User: The target is a bacterial diadenosine tetraphosphate (Ap4A) hydrolase. Which site does my 72-residue minibinder cover?

Target: MNDRPLWAPWRIAYIRGPKAGECIFCTKPASADDRANYLLQRGDHCFVLLNAYPYAPGHLMVAPYRHIGDFERLHDDEALELVQLTQRAIRALKVAFRPDGFNVGLNLGKVAGAGFGDHLHLHVVPRWEGDNNFMPVIADTRVINQSLEAAYAELAAAWPREEAGSGAQRETSRAESAPASD

Starting binder: NHIIRRKLKEAQEMAAALYAELSALAAEVLEKERTGSASKEEIEALKNQIWSLMYEQMLYFRDIKYYKDLLQ

Predicted starting complex, target first:
């Protein structure tokens, strides 16, 4: 049982993210270069990216495209896809890194430690039995080394093949296989 | 399975060796932050080194999980 709460207020030091006013959740999906921005999947309403300020190796985030901080005001399709992409992220992490467990959750508002509290994002943090909690030491640090690129490559290779949305490269539904269904 | 148990033990030993290295670097960062004895750039470099070792250690944790599953 993981007995450490994911984003309790008393854990502020480890959950700092990118600064407000420079919303990476708006700008990264607007860019065409998914690999450079560590986007792993684009859904219709939400997307998944690797966190460059990670709590642990393989730390992912899932966010809506729309700039909104209020979780309770998500549209139904956004809320559904947020959960679906989180499920997919967990499957990819299991294949790529074999974690023993996960911390999954959101920080809503600045008092909860959200670095971009105006644009909500759901954290998926893989955990291993015996892993070390060095997060208080490395918090707020942009990772700029090859290990982040290696993590991205492993996750991209392990990412489930599409049966429900696949980012900006989402093909028009060949799974429907009806050429007349324009 | 003697070979799988040996590989499991080796991965556990590597993860433990990395823990010792990580602990030493973490202590260095905390001391330098407490005393103000290092530039922000030096501290960020040390934190990136910690990250790289955490990633490397995770690969051994992945191996450990794999070998434990095979021994079930």
């Amino acid at each position: 049982m993981n007995d450490r709460p994911l984003w309790a207020p008393w854990r502020i030091a480890y959950i700092r993210g990118p600064k407000a006013g420079e919303c990476i959740f708006c700008t990264k999906p607007a860019s065409a270069d998914d690999r450079a921005n560590y986007l792993l999947q684009r859904g219709d309403h939400c997307f998944v990216l690797l966190n460059a300020y990670p709590y642990a190796p393989g730390h992912l985030m899932v966010a809506p495209y729309r700039h909104i901080g209020d979780f309770e005001r998500l549209h139904d399709d956004e809320a559904l896809e947020l959960v679906q992409l989180t499920q997919r992220a967990i499957r990819a992490l299991k294949v790529a890194f074999r974690p023993d467990g996960f911390n999954v959750g959101l920080n809503l508002g600045k008092v909860a430690g959200a670095g971009f509290g105006d644009h909500l994002h759901l954290h998926v943090v893989p955990r291993w039995e015996g892993d070390n909690n060095f997060m208080p030491v490395i918090a707020d640090t942009r990772v700029i080394n090859q290990s982040l690129e290696a993590a991205y490559a492993e996750l991209a290779a392990a990412w489930p093949r599409e049966e429900a949305g696949s980012g900006a490269q989402r093909e028009t539904s060949r799974a429907e296989s009806a050429p007349a269904s324009d | 399975n003697h070979i799988i148990r040996r590989k499991l033990k080796e991965a556990q030993e590597m993860a433990a060796a990395l823990y010792a290295e990580l602990s030493a670097l973490a202590a260095e960062v905390l001391e330098k932050e407490r005393t103000g004895s290092a530039s922000k750039e030096e501290i960020e470099a040390l934190k990136n080194q910690i990250w790289s070792l955490m990633y490397e250690q995770m690969l051994y944790f992945r191996d450990i999980k794999y070998y434990k599953d095979l021994l079930q």

Model: The site is mostly loops. The binder's second helix lies across target P57, F97, W128, I138 and V143, while its first helix meets target F134 and V137. All structures and binding outcomes here are computed, not measured.

User: Call the best design at each step the parent. Would you expect A26V/Y66N to help it engage the target?

Model: No, predicted engagement seems unaffected, so the parent stays. In the first helix, V26 touches target F134 but loses alanine's contact with V137. In the second, N66 hydrogen-bonds to target R98, where tyrosine had packed.

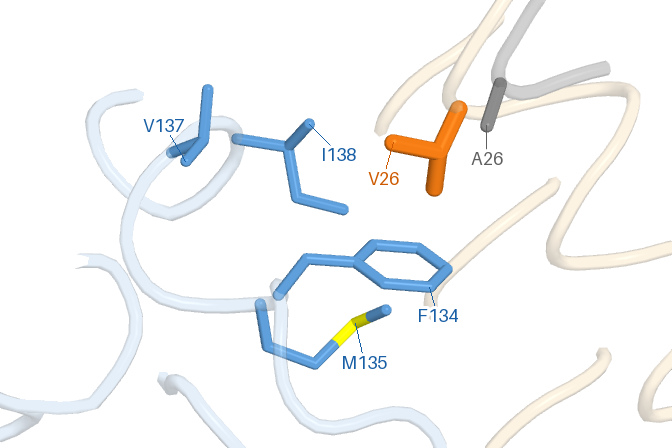
A26V is shown near target F134 and V137, with the old side chain gray, the new one orange and target residues blue. Each close-up shows one of several predicted models, with close polar atoms joined by dashes; only those that persist from model to model count as bonds in the text.

User: What's the binding outcome of Q57R/F61N?

Model: A predicted improvement, and both second-helix replacements carry forward. Q57 has no steady partner, whereas R57 hydrogen-bonds to the backbone of target E129. N61 retains phenylalanine's contact with target W128 but gives up G130 and D131. The new bond may help, though neither replacement is tested alone.

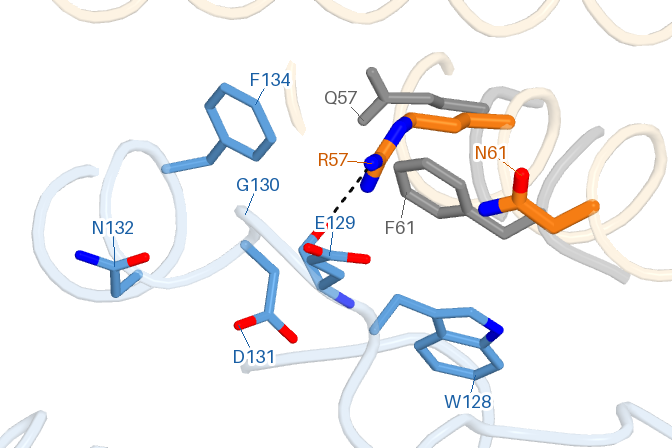
Q57R/F61N is shown beside target W128, E129, G130 and D131.

User: True or false: compared with the parent, A17K changes binding very little.

Model: True, as modelled, and the parent stays. Neither alanine nor lysine at this first-helix position makes steady contact with the target.

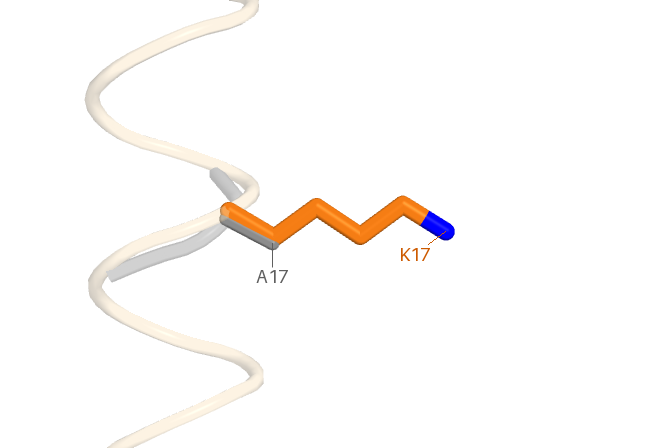
A17K is shown with no target residue close enough to draw.

User: Does A26S undermine what the parent already does well?

Model: No, it is predicted to keep pace, and is not adopted. Alanine only grazes target N133, F134 and V137, while serine rests against V137. Both are small, which probably explains the tolerance.

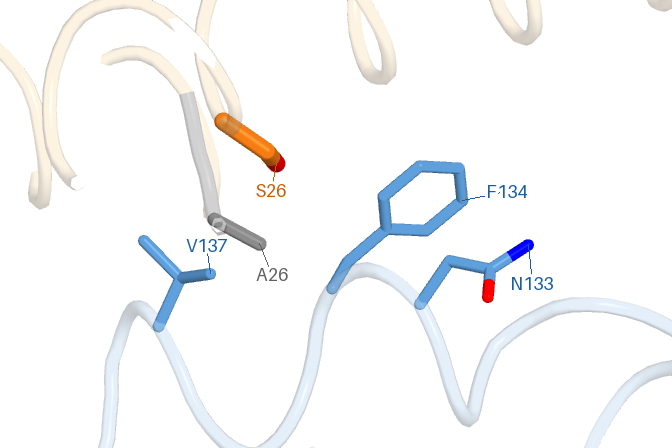
A26S is shown near target N133, F134 and V137.

User: Does the W51Y variant represent an improvement in binding?

Model: Yes, a predicted improvement, making it the new parent. Like tryptophan, this second-helix tyrosine sits among target P54, P57, I138, V143, S147 and L148. The smaller ring may fit this largely nonpolar pocket more comfortably, but the unchanged partners leave the cause open.

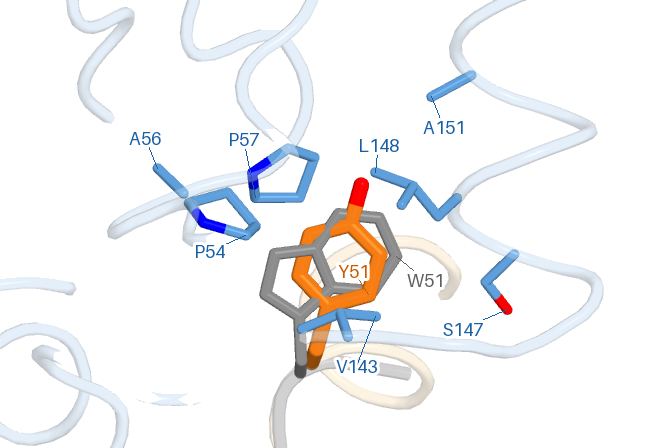
W51Y is shown among target P54, P57, V143, S147 and L148.

User: Does the binder bind better with N48D/N61Y?

Model: No, it is predicted to bind worse, so both are dropped. In the second helix, N48 hydrogen-bonds to the backbones of target R142 and I144. D48 loses the R142 bond, perhaps because aspartate lacks the amide donor, though it gains one to target N145. Y61 touches target W128 as asparagine does. Either replacement could be responsible.

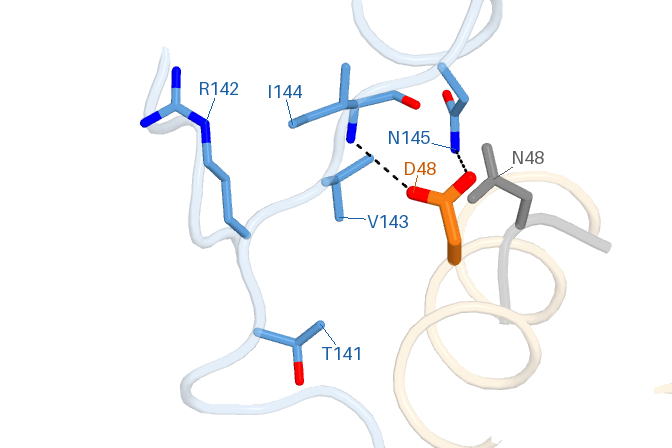
N48D is shown beside target R142, I144 and N145.

User: Would you expect V29W to help the binder engage the target?

Model: No, it is expected to hinder engagement severely, and V29 stays. Both side chains reach target V137 from the first helix, but with tryptophan, binder L30 loses target V137 and binder Y51 loses target I138. The bulky ring probably disturbs the surrounding fit.

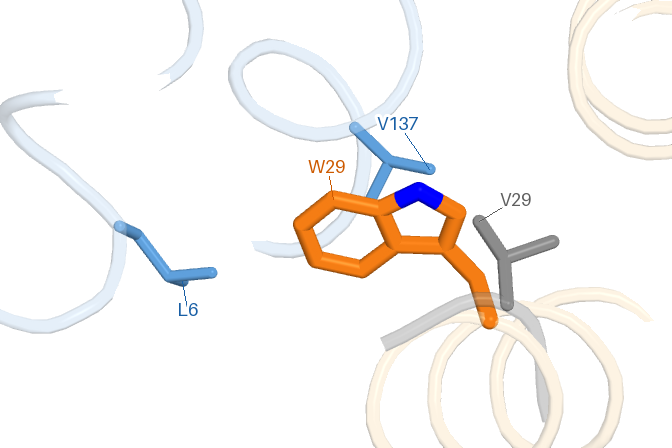
V29W is shown with target L6 and V137.

User: What's the binding outcome of Y51L?

Model: A predicted reduction, so Y51 stays. Leucine keeps target I138 and V143 and adds T141, but no longer reaches P54, P57, S147 or L148. It seems too short to fill the pocket as either aromatic residue does.

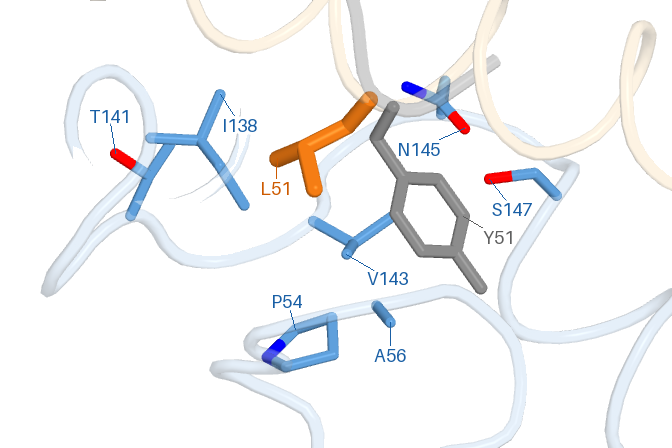
Y51L is shown among target P54, I138, T141 and V143.

User: True or false: S52I/K65R changes the parent's binding very little.

Model: False; predicted binding deteriorates, and neither second-helix replacement is kept. S52 hydrogen-bonds to target N145 and S147, whereas isoleucine has no hydroxyl and merely brushes S147. R65 preserves lysine's bond to the target R98 backbone and its salt bridge with D100, but brings its positive charge near that of R98. Either change could be costly.

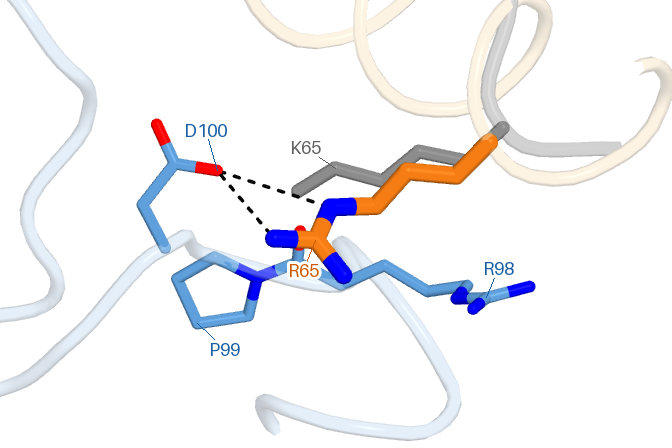
K65R is shown beside target R98, P99 and D100.

User: Does K47M/N61Y undermine what the parent does well?

Model: Yes, predicted binding falls sharply, so the parent stays. In the second helix, M47 still lies against target I138 and T141 but cannot make lysine's hydrogen bond to the V137 backbone. Y61 keeps target W128 and adds a bond to the G130 backbone. Both steps containing N61Y fare worse, but neither isolates it.

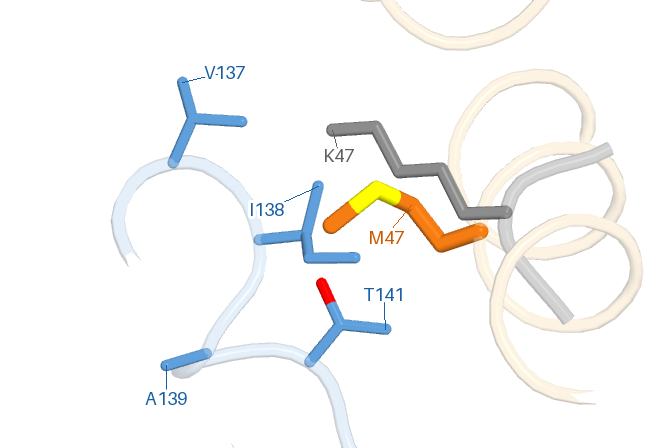
K47M is shown near target V137, I138 and T141.

User: Does the V29A variant represent an improvement?

Model: No; predicted binding is neither better nor worse, and V29 stays. Alanine nearly loses valine's contact with target V137, while binder K47 gains packing there. The valine contact appears dispensable.

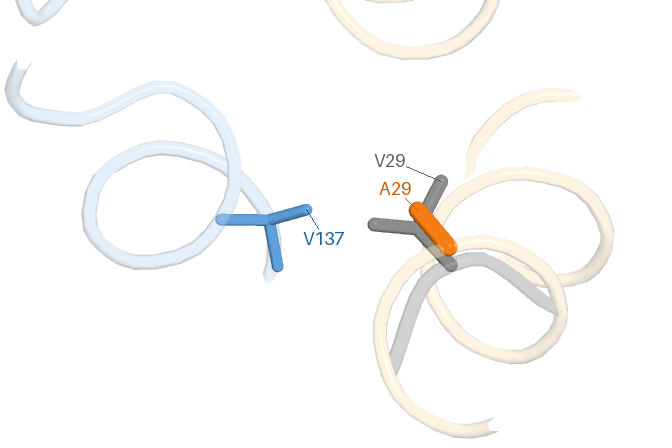
V29A is shown beside target V137.

User: Does the binder bind better with A26F?

Model: No, it is predicted to be far worse, so A26 stays. Phenylalanine presses against target N133, F134 and V137, which alanine only skims, and binder L30 loses target V137. Since serine is tolerated, as is valine in a paired step, crowding is a plausible cause.

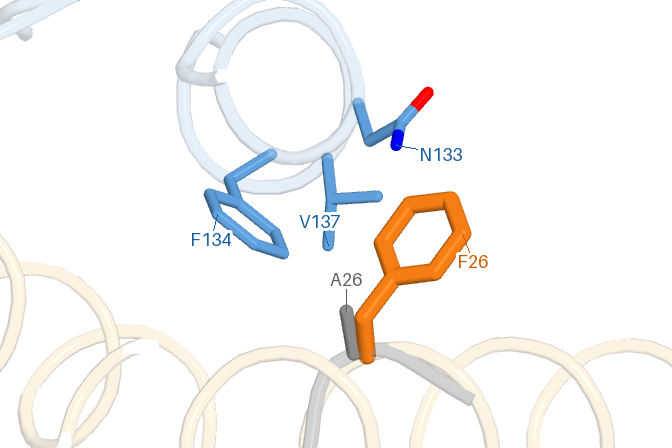
A26F is shown near target N133, F134 and V137.

User: Would you expect M54R to help engagement?

Model: No, it is expected to hinder it greatly, and M54 stays. This second-helix methionine nestles against target A56, P57 and F134. Arginine keeps those partners, and its additions include a hydrogen bond to the target Y55 backbone and a salt bridge with D131. These probably cannot repay the cost of burying a charge in a nonpolar patch.

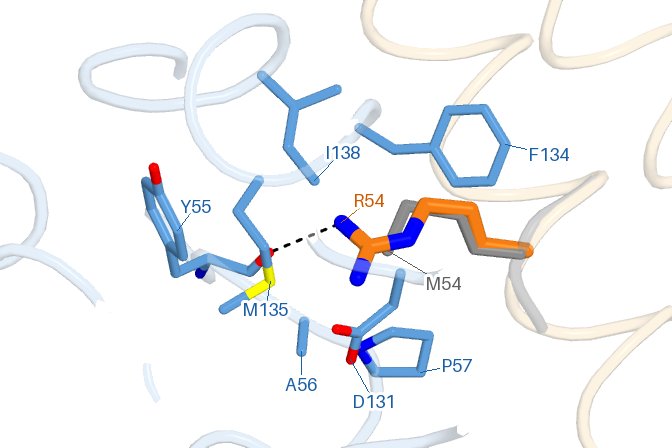
M54R is shown among target Y55, A56, P57, D131 and F134.

User: What's the binding outcome of V29I/I50L?

Model: No meaningful shift is predicted, so the parent stays. I29 touches target V137 as valine does. In the second helix, L50 keeps isoleucine's contact with target I138 and adds V137. Both preserve nonpolar character at a similar size.

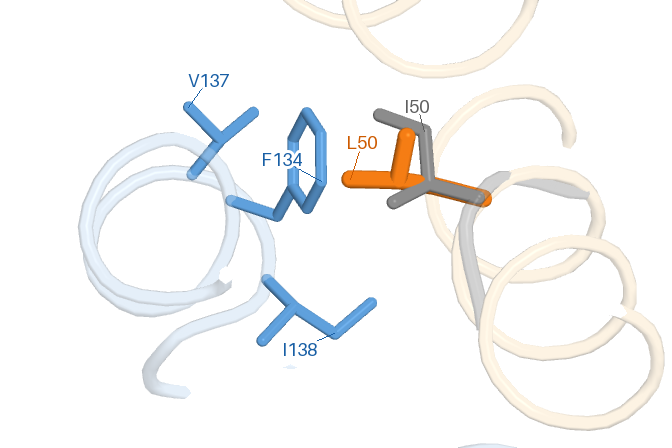
I50L is shown near target F134, V137 and I138.

User: True or false: Y19F changes the parent's binding very little.

Model: True, in the prediction, and Y19 stays. This first-helix ring still lies against target G130 and F134, but removing the hydroxyl removes its hydrogen bond to N133. That bond apparently contributes little.

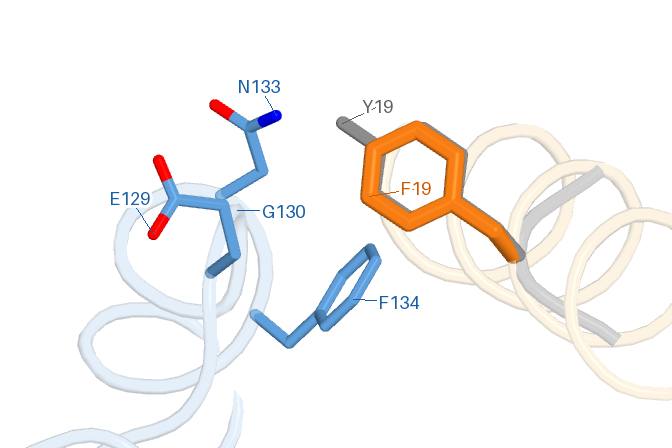
Y19F is shown beside target G130, N133 and F134.

User: Does Y51W/M58N undermine what the parent does well?

Model: Yes, it weakens predicted binding, and both are dropped. W51 lacks tyrosine's contacts with target I138 and L148 here. Along the same helix, N58 keeps target W128 but loses methionine's contact with F97. Tryptophan has already trailed tyrosine, so the cost of the shorter, polar N58 is uncertain.

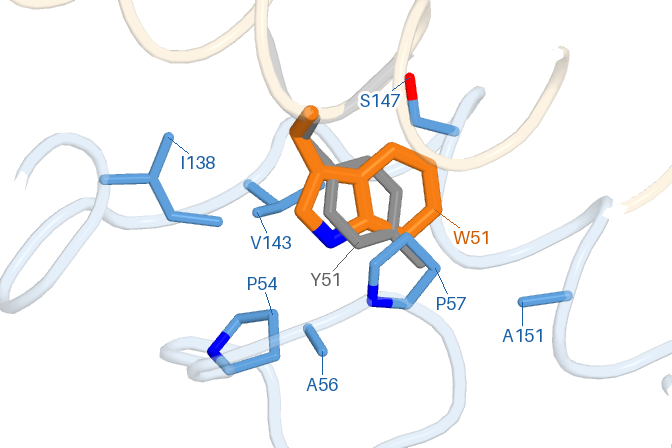
Y51W is shown among target P54, P57, I138 and V143.

User: Does the L22F variant represent an improvement?

Model: No, a predicted regression, so L22 stays. Both residues meet target F134 from the first helix, but with phenylalanine, binder Y51 loses target I138 and binder M54 loses target A56. The larger ring may shift how the helices sit.

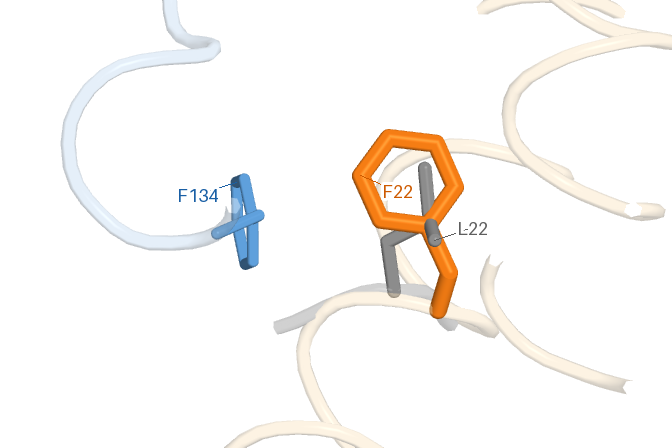
L22F is shown beside target F134.

User: Which design is best overall?

Model: The one carrying W51Y/Q57R/F61N. It is predicted to bind far better than the start, with a confidently modelled interface.

Its sequence: NHIIRRKLKEAQEMAAALYAELSALAAEVLEKERTGSASKEEIEALKNQIYSLMYERMLYNRDIKYYKDLLQ

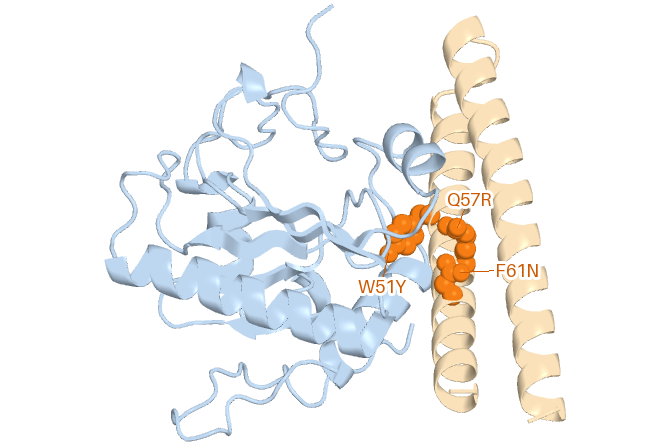
The final complex is shown with the target pale blue, the binder pale orange and the W51Y/Q57R/F61N side chains as orange spheres.

User: What does this target want from a binder?

Model: The predictions favor a second helix with a largely nonpolar center. Position 51 prefers tyrosine over tryptophan or leucine in the pocket around target P54, P57 and V143. Binder M54, Y55 and M58 cover the adjoining surface of target P57, F97, W128 and F134.

Around that center, they favor keeping hydrogen-bonding side chains at binder K47, N48 and S52, along with R57 and N61, although this evidence comes from paired replacements. Binder R62, K65 and D69 form modelled salt bridges with target E154, D100 and R98, respectively.

On the first helix, they favor leucine at 22, a small residue at 26 and a small or medium aliphatic one at 29, while 19 accepts tyrosine or phenylalanine. They argue against aromatic bulk at 22, 26 and 29, and against arginine at 54, even where these add contacts.